# Shaping a minibinder against a WrbA family protein

The starting design is a 72-residue helical minibinder with no reliably predicted position on its target, a multimeric flavodoxin WrbA family protein from Bacillota. All structures and binding outcomes here come from computation, not experiment.

Target sequence: MSKIVIFKGSPRKNGYTAKLLEQVAKGAKSKGAEVIEFDLNNPGIRGCQGCFYCRTHDGCAVNDYLQPMYEDIKEADAIVFGSPIYYYKITGQSKIWFDRTFPMTGNDYKPKYPGKKLITVFAQGNPDPKIGAEGVKFANDMLEELGWKLEDSINYCGTSHDPDLAMFDELSLRAFKDGENLVG

Starting design: GESPYADFSPRQQRALFKNAIKVVRHYAEEGEKMDPDNSADITRLLKEDPRTLAALEEYGAEAEELLKIYEQ

A model of the two together, with the target as the first chain:
Amino acid sequence: MSKIVIFKGSPRKNGYTAKLLEQVAKGAKSKGAEVIEFDLNNPGIRGCQGCFYCRTHDGCAVNDYLQPMYEDIKEADAIVFGSPIYYYKITGQSKIWFDRTFPMTGNDYKPKYPGKKLITVFAQGNPDPKIGAEGVKFANDMLEELGWKLEDSINYCGTSHDPDLAMFDELSLRAFKDGENLVG
Amino acid sequence: GESPYADFSPRQQRALFKNAIKVVRHYAEEGEKMDPDNSADITRLLKEDPRTLAALEEYGAEAEELLKIYEQ
Repeated sequence: MSKIVIFKGSPRKNGYTAKLLEQVAKGAKSKGAEVIEFDLNNPGIRGCQGCFYCRTHDGCAVNDYLQPMYEDIKEADAIVFGSPIYYYKITGQSKIWFDRTFPMTGNDYKPKYPGKKLITVFAQGNPDPKIGAEGVKFANDMLEELGWKLEDSINYCGTSHDPDLAMFDELSLRAFKDGENLVG
Repeated sequence: GESPYADFSPRQQRALFKNAIKVVRHYAEEGEKMDPDNSADITRLLKEDPRTLAALEEYGAEAEELLKIYEQ
């Protein structure tokens, strides 16, 4: 049975990023996948402490909400990450999570758990995709450096004023199909 | 309020406990002091979380030994 781990970088449960991530989850579940989700806005998340414990031991010394993700990621067939674009980049909560992925690389900075499929999902208020493009690229590049293969990246733009709901419906279907395609 | 870990599955709770055991052993063996916030979180997990009994059944003597070390 395929295992999919979803990292939810949106603080808004009903925001467009959250809705698109839900569609990825539904698509994967429709194919019998186990889906595990982490809410990156959880108050039990602490940042990387710069201690380098993970360079002499397996895993991270910070004993918090994120601890299960290390085993879940190791066992997962696919990773899904989503974040709205706040202030041109991913959310601050998501960046804290990115820092905590440091133990997934070795002393040579090569990934320990390569080969997973990857879907990323973003939403931005501004209709011009160039506004969020560097933030999207940053997130995709960093996740690919963990050895995960980007299969699709969705960015729903123009969410602040009179959003294009026909486009949202199209992207929701795409997200659902992306979820289906992670299984198998 | 509520524990940030309240919704953890048994598997996720075991991962948290397993990490706590590894971290306590490391700092005891090195003679170093861990970060106070991390120490407090581990103390709560090992001594105050009612789900610790299930974790002890899984990790038995190793968990009991490490709890003794941590309490020193």

Each trial changes the parent sequence, meaning the best binder so far.

## The binder's first two helices and nearby loops

Trial 1 changes D to W at position 35, in a loop, and I to Q at position 42, in helix 2. It ranks worse. Neither version docks convincingly, so contacts cannot explain why.

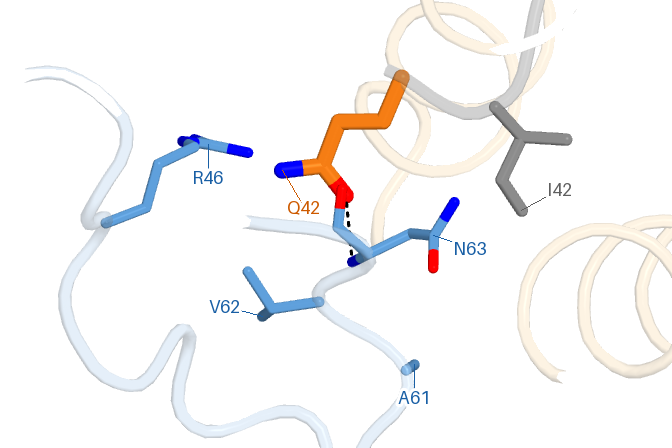
I to Q at position 42 near target R46, A61, V62 and N63, with the old binder laid onto the new pose (old side chain gray, new orange, target blue). Only one of the repeated predictions is pictured each time, with dashes for its possible hydrogen bonds; the text goes by what most predictions agree on, which may be fewer bonds.

Trial 2 changes N to Y at position 19 and K to Y at position 22, both in helix 1, plus D to Y at position 35. It is inferior by the score, and the added aromatic rings leave the placement uncertain.

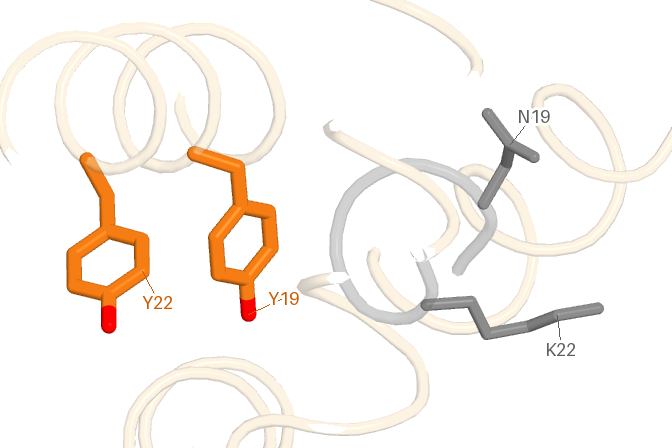
N to Y at position 19 and K to Y at position 22, with the old binder overlaid on the new pose.

Trial 3 combines D to E at position 35, D to H at position 37 and I to E at position 42. This rearrangement of charge around helix 2 ranks worse, still without a dependable pose.

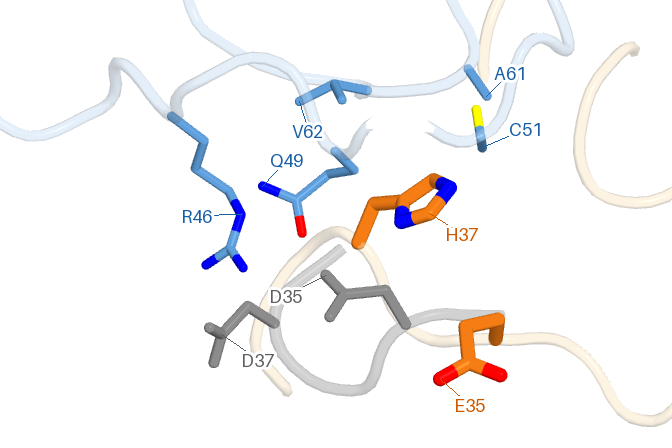
D to H at position 37 and D to E at position 35 near target R46, Q49 and C51, with the old binder overlaid.

In trial 4, R to Y at position 11 and N to V at position 38 yield an inferior score. Both helices become less polar, yet no clear docking emerges.

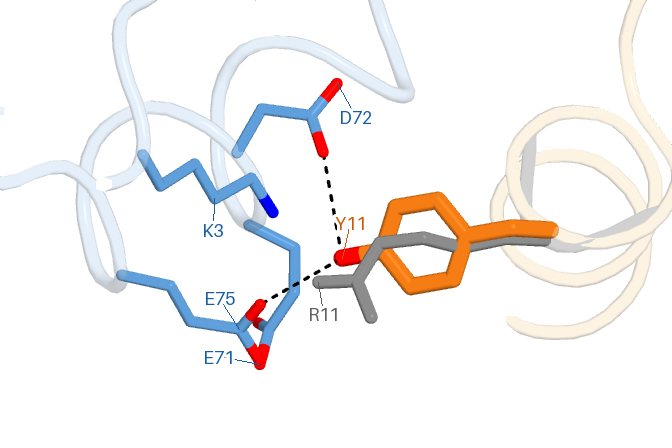
R to Y at position 11, with target K3, E71, D72 and E75.

Trial 5 changes L to Q at position 16, N to T at position 38 and D to W at position 41. The result is expected to be a weaker binder, with no trustworthy contacts to interpret.

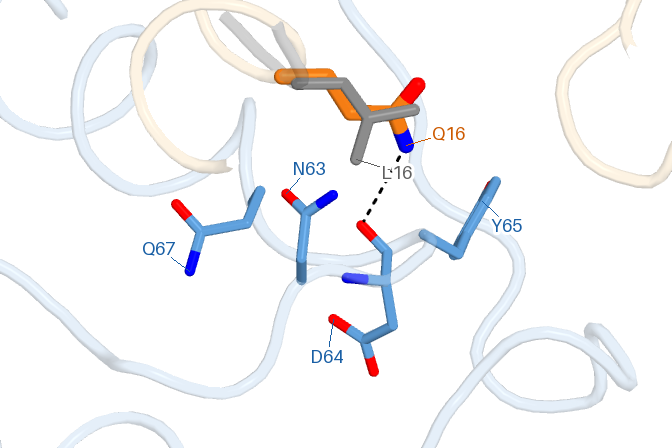
L to Q at position 16, with target N63, D64, Y65 and Q67.

Trial 6, F to I at position 8 and N to A at position 38, ranks about the same. The pose stays unresolved, and the starting design remains the parent sequence.

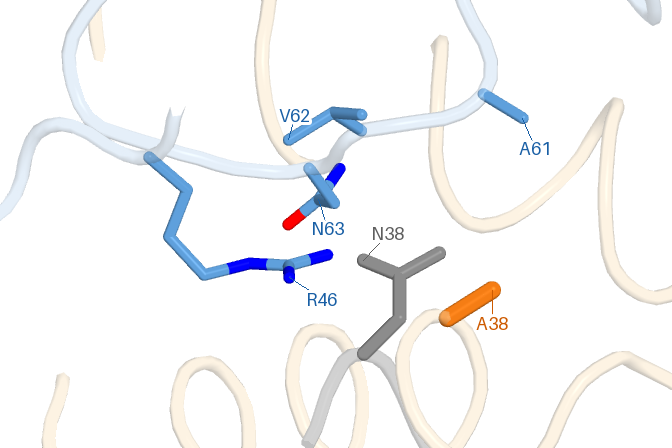
N to A at position 38, with target R46, A61, V62 and N63.

Trial 7 changes P to V at position 4, F to L at position 8 and D to S at position 41. It ranks far better and becomes the parent sequence. A defined pose appears: in the binder's opening loop, V4 makes a backbone hydrogen bond to target N42 and rests against P43 and G44, while binder L8 meets target Y65 and P68. From helix 2, S41 hydrogen-bonds to the backbone of target N63. A small, neutral hydroxyl plausibly suits that backbone better than a carboxylate, but the three changes share the credit.

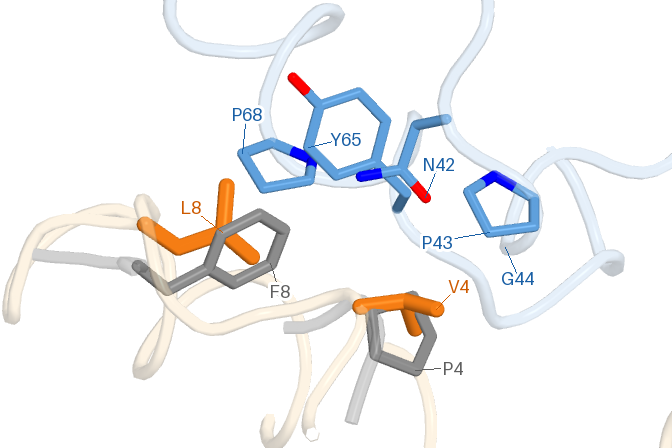
P to V at position 4 and F to L at position 8, with target N42, P43, G44, Y65 and P68.

## Around target R46, P68 and Y53

Trial 8 changes E to L at position 32, D to S at position 35 and G to R at position 60. The modelled interface deteriorates. Binder D35 forms a salt bridge with target R46, which neutral serine only grazes. Since binder positions 32 and 60 make no lasting target contact, the lost charge pair is the likeliest cause.

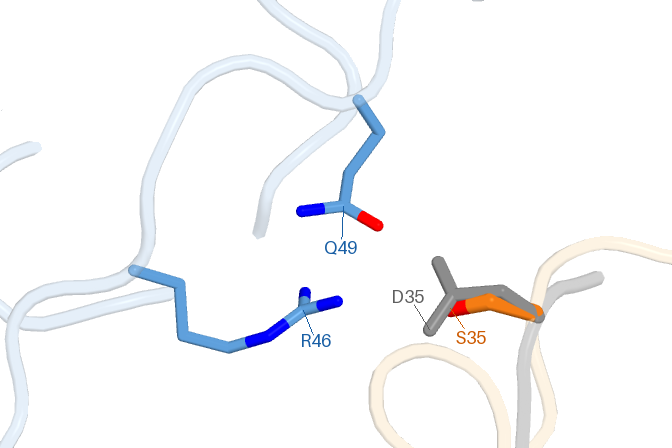
D to S at position 35, with target R46 and Q49.

Trial 9 pairs A to M at position 15 with D to S at position 35, and ranks far worse. Binder A15 originally sits against target P68, but the variant can no longer be placed reliably. Removing the partner of target R46 may again contribute.

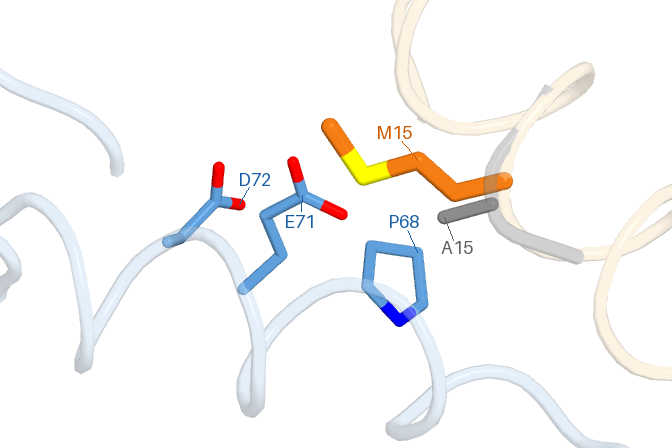
A to M at position 15, with target P68, E71 and D72.

Trial 10 repeats A to M at position 15, now with H to D at position 26. The ranking is essentially unchanged, and neither is kept. The longer methionine reaches target E71 as well as P68. Binder D26 stays against target Y53 and H57, but hydrogen-bonds to Y53 where histidine bonded to H57. Helix 1 gains further contact with Y53 while losing hydrogen bonds to target N63, so the effects may cancel.

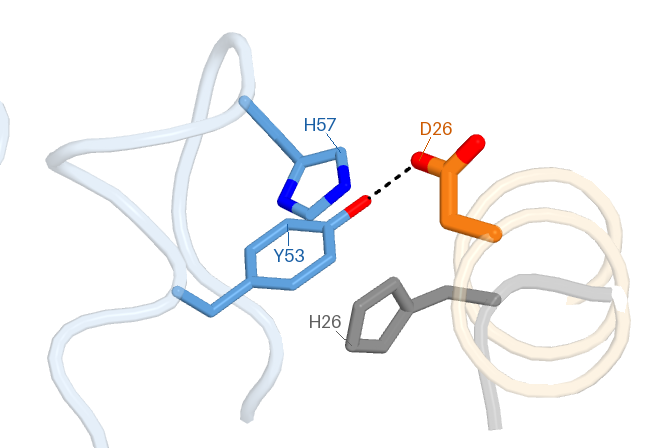
H to D at position 26, with target Y53 and H57.

Trial 11 changes A to W at position 15, H to D at position 26 and E to L at position 32. It is superior by the score, and all three carry forward. Binder W15 covers target P68 and E71 and hydrogen-bonds to the backbone of Q67. Binder D26 and K22 hydrogen-bond to target Y53, and binder Y5 to target N63, although binder L16 loses contacts. Tryptophan's broad ring and hydrogen-bond donor may explain the advantage over trial 10, but L32, despite lacking steady target contact, could also contribute.

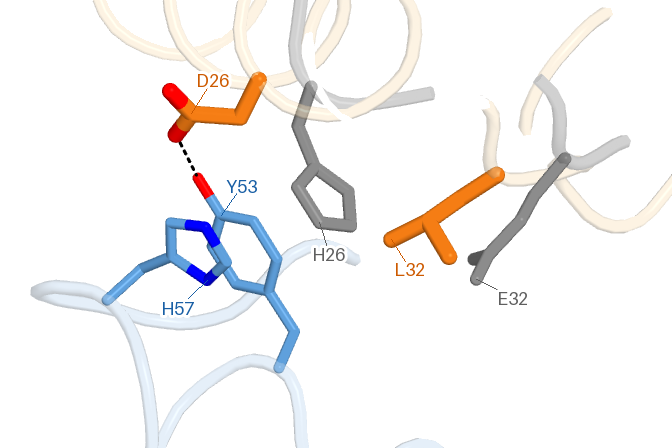
H to D at position 26 and E to L at position 32, with target Y53 and H57.

## The target loops from N42 to Y65

Trial 12 changes V to E at position 4, D to E at position 37 and L to A at position 45. It ranks about level and is not adopted. Binder E4 gives up valine's contacts with target N42, P43 and G44, while the longer E37 reaches target R46 for a salt bridge. That gain may offset the loss. Binder position 45 only brushes target N63 either way.

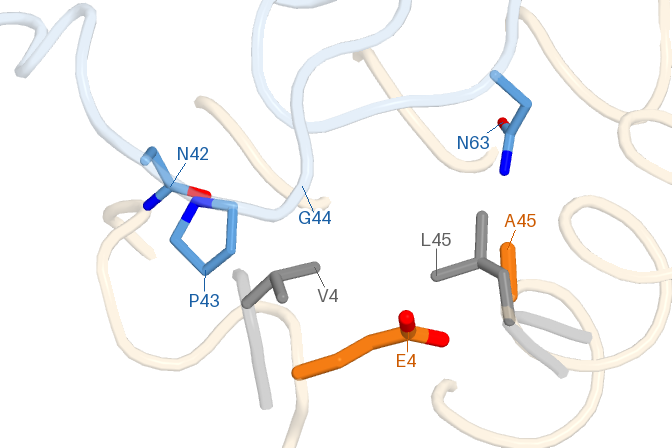
V to E at position 4 and L to A at position 45, with target N42, P43, G44 and N63.

With V to P at position 4, A to K at position 28 and S to D at position 41, trial 13 is expected to be a much weaker binder. Proline keeps the backbone bond to target N42 but loses P43, and binder K28 has no stable target partner. Aspartate forfeits serine's hydrogen bonds to target N63 and puts negative charge near target D64. This makes position 41 a likely cause, though it is not tested alone.

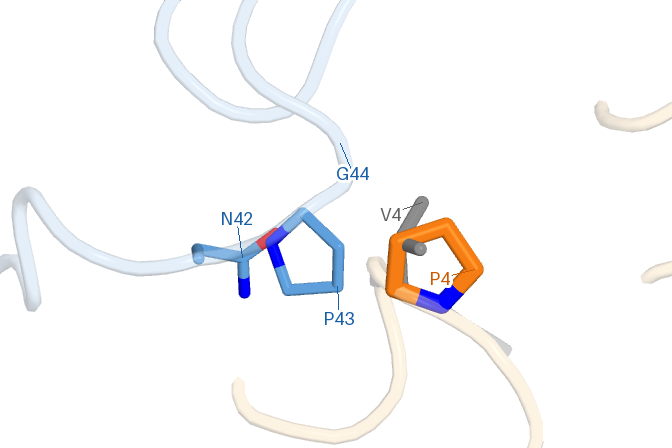
V to P at position 4, with target N42, P43 and G44.

Trial 14 changes L to V at position 16, D to E at position 35 and D to M at position 37. The modelled interface deteriorates sharply. Binder E35 retains the salt bridge to target R46, and M37 lies against that arginine. Binder V16 trades target Q67 for P68 and a backbone bond to N63. Binder Y5 and S41 lose hydrogen bonding to N63, which may matter, but binder N19 gains it, so contacts explain the drop poorly.

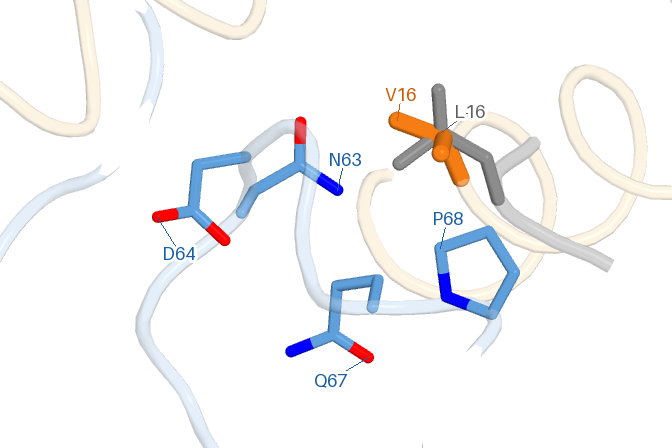
L to V at position 16, with target N63, D64, Q67 and P68.

## The binder's helices

Trial 15, D to A at position 26 and I to T at position 42, ranks far worse. Alanine still touches target Y53, but cannot hydrogen-bond to it and no longer reaches H57. Threonine replaces isoleucine's packing against target N63 with a hydrogen bond. Meanwhile, binder K22 loses its bond to Y53, and binder Y5 and S41 lose bonds to N63, suggesting that both polar networks suffer.

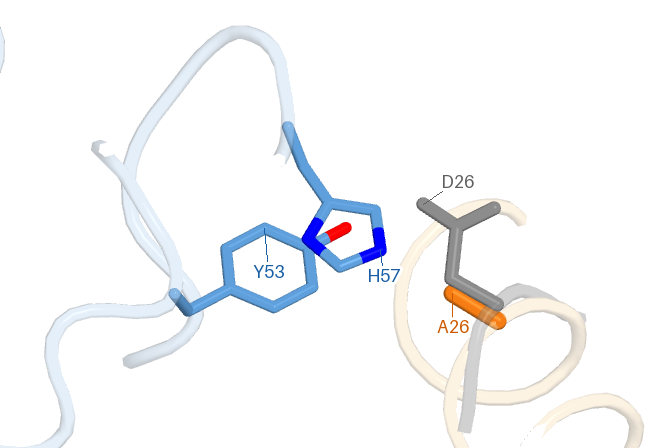
D to A at position 26, with target Y53 and H57.

Trial 16 changes I to A at position 21, in helix 1, and Y to L at position 70, in helix 3. It ranks better, and both are kept. Neither position steadily touches the target before or after, and binder Y27 loses contact with target A61. The contacts do not explain the gain; the smaller side chains may adjust how the helices fit together.

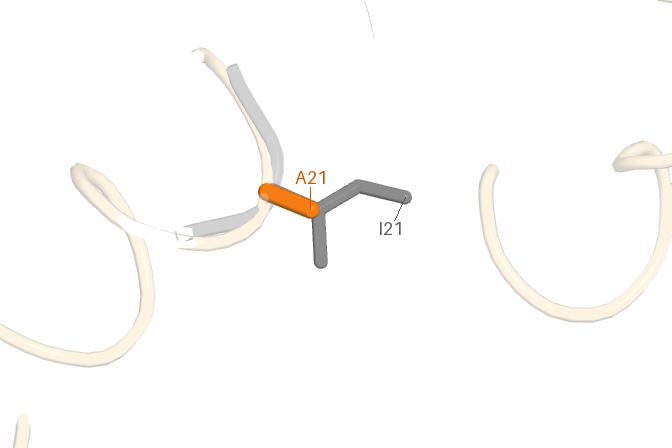
I to A at position 21, with no target residue near enough to draw.

## The interface as a whole

The best design comes from trial 16 and also carries the changes of trials 7 and 11. It ranks far better than the start and has a confidently predicted interface.

Final design: GESVYADLSPRQQRWLFKNAAKVVRDYAEEGLKMDPDNSASITRLLKEDPRTLAALEEYGAEAEELLKILEQ

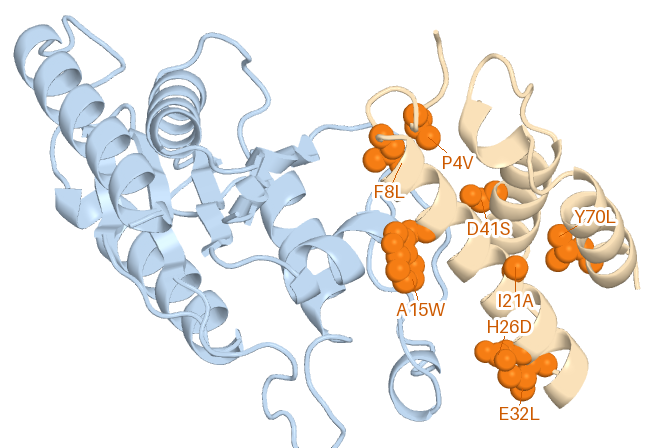
The final complex, with the target pale blue, the binder pale orange and side chains that differ from the start as orange spheres.

The predictions favor a binder that surrounds target N63 with hydrogen-bond partners: a small hydroxyl at position 41, an amide at 38 and tyrosine at 5, with nonpolar I42 alongside. They favor aliphatic side chains at binder positions 4 and 8, against target P43, Y65 and P68, and a broad aromatic at 15, against target E71. Binder L16 and N19 meet target Q67, while polar D26 and K22, supported by V23 and Y27, engage target Y53. Charges pair up too, with acidic binder D35 facing target R46 and basic binder R11 facing target D72 and E75.

Because changes always come in groups, the cautions are inferences. The predictions favor avoiding aspartate at binder position 41, loss of the acid at 35, removal of the hydrogen-bonding group at 26, and smaller side chains at 16 or 42, where new contacts come with losses in the network around target N63.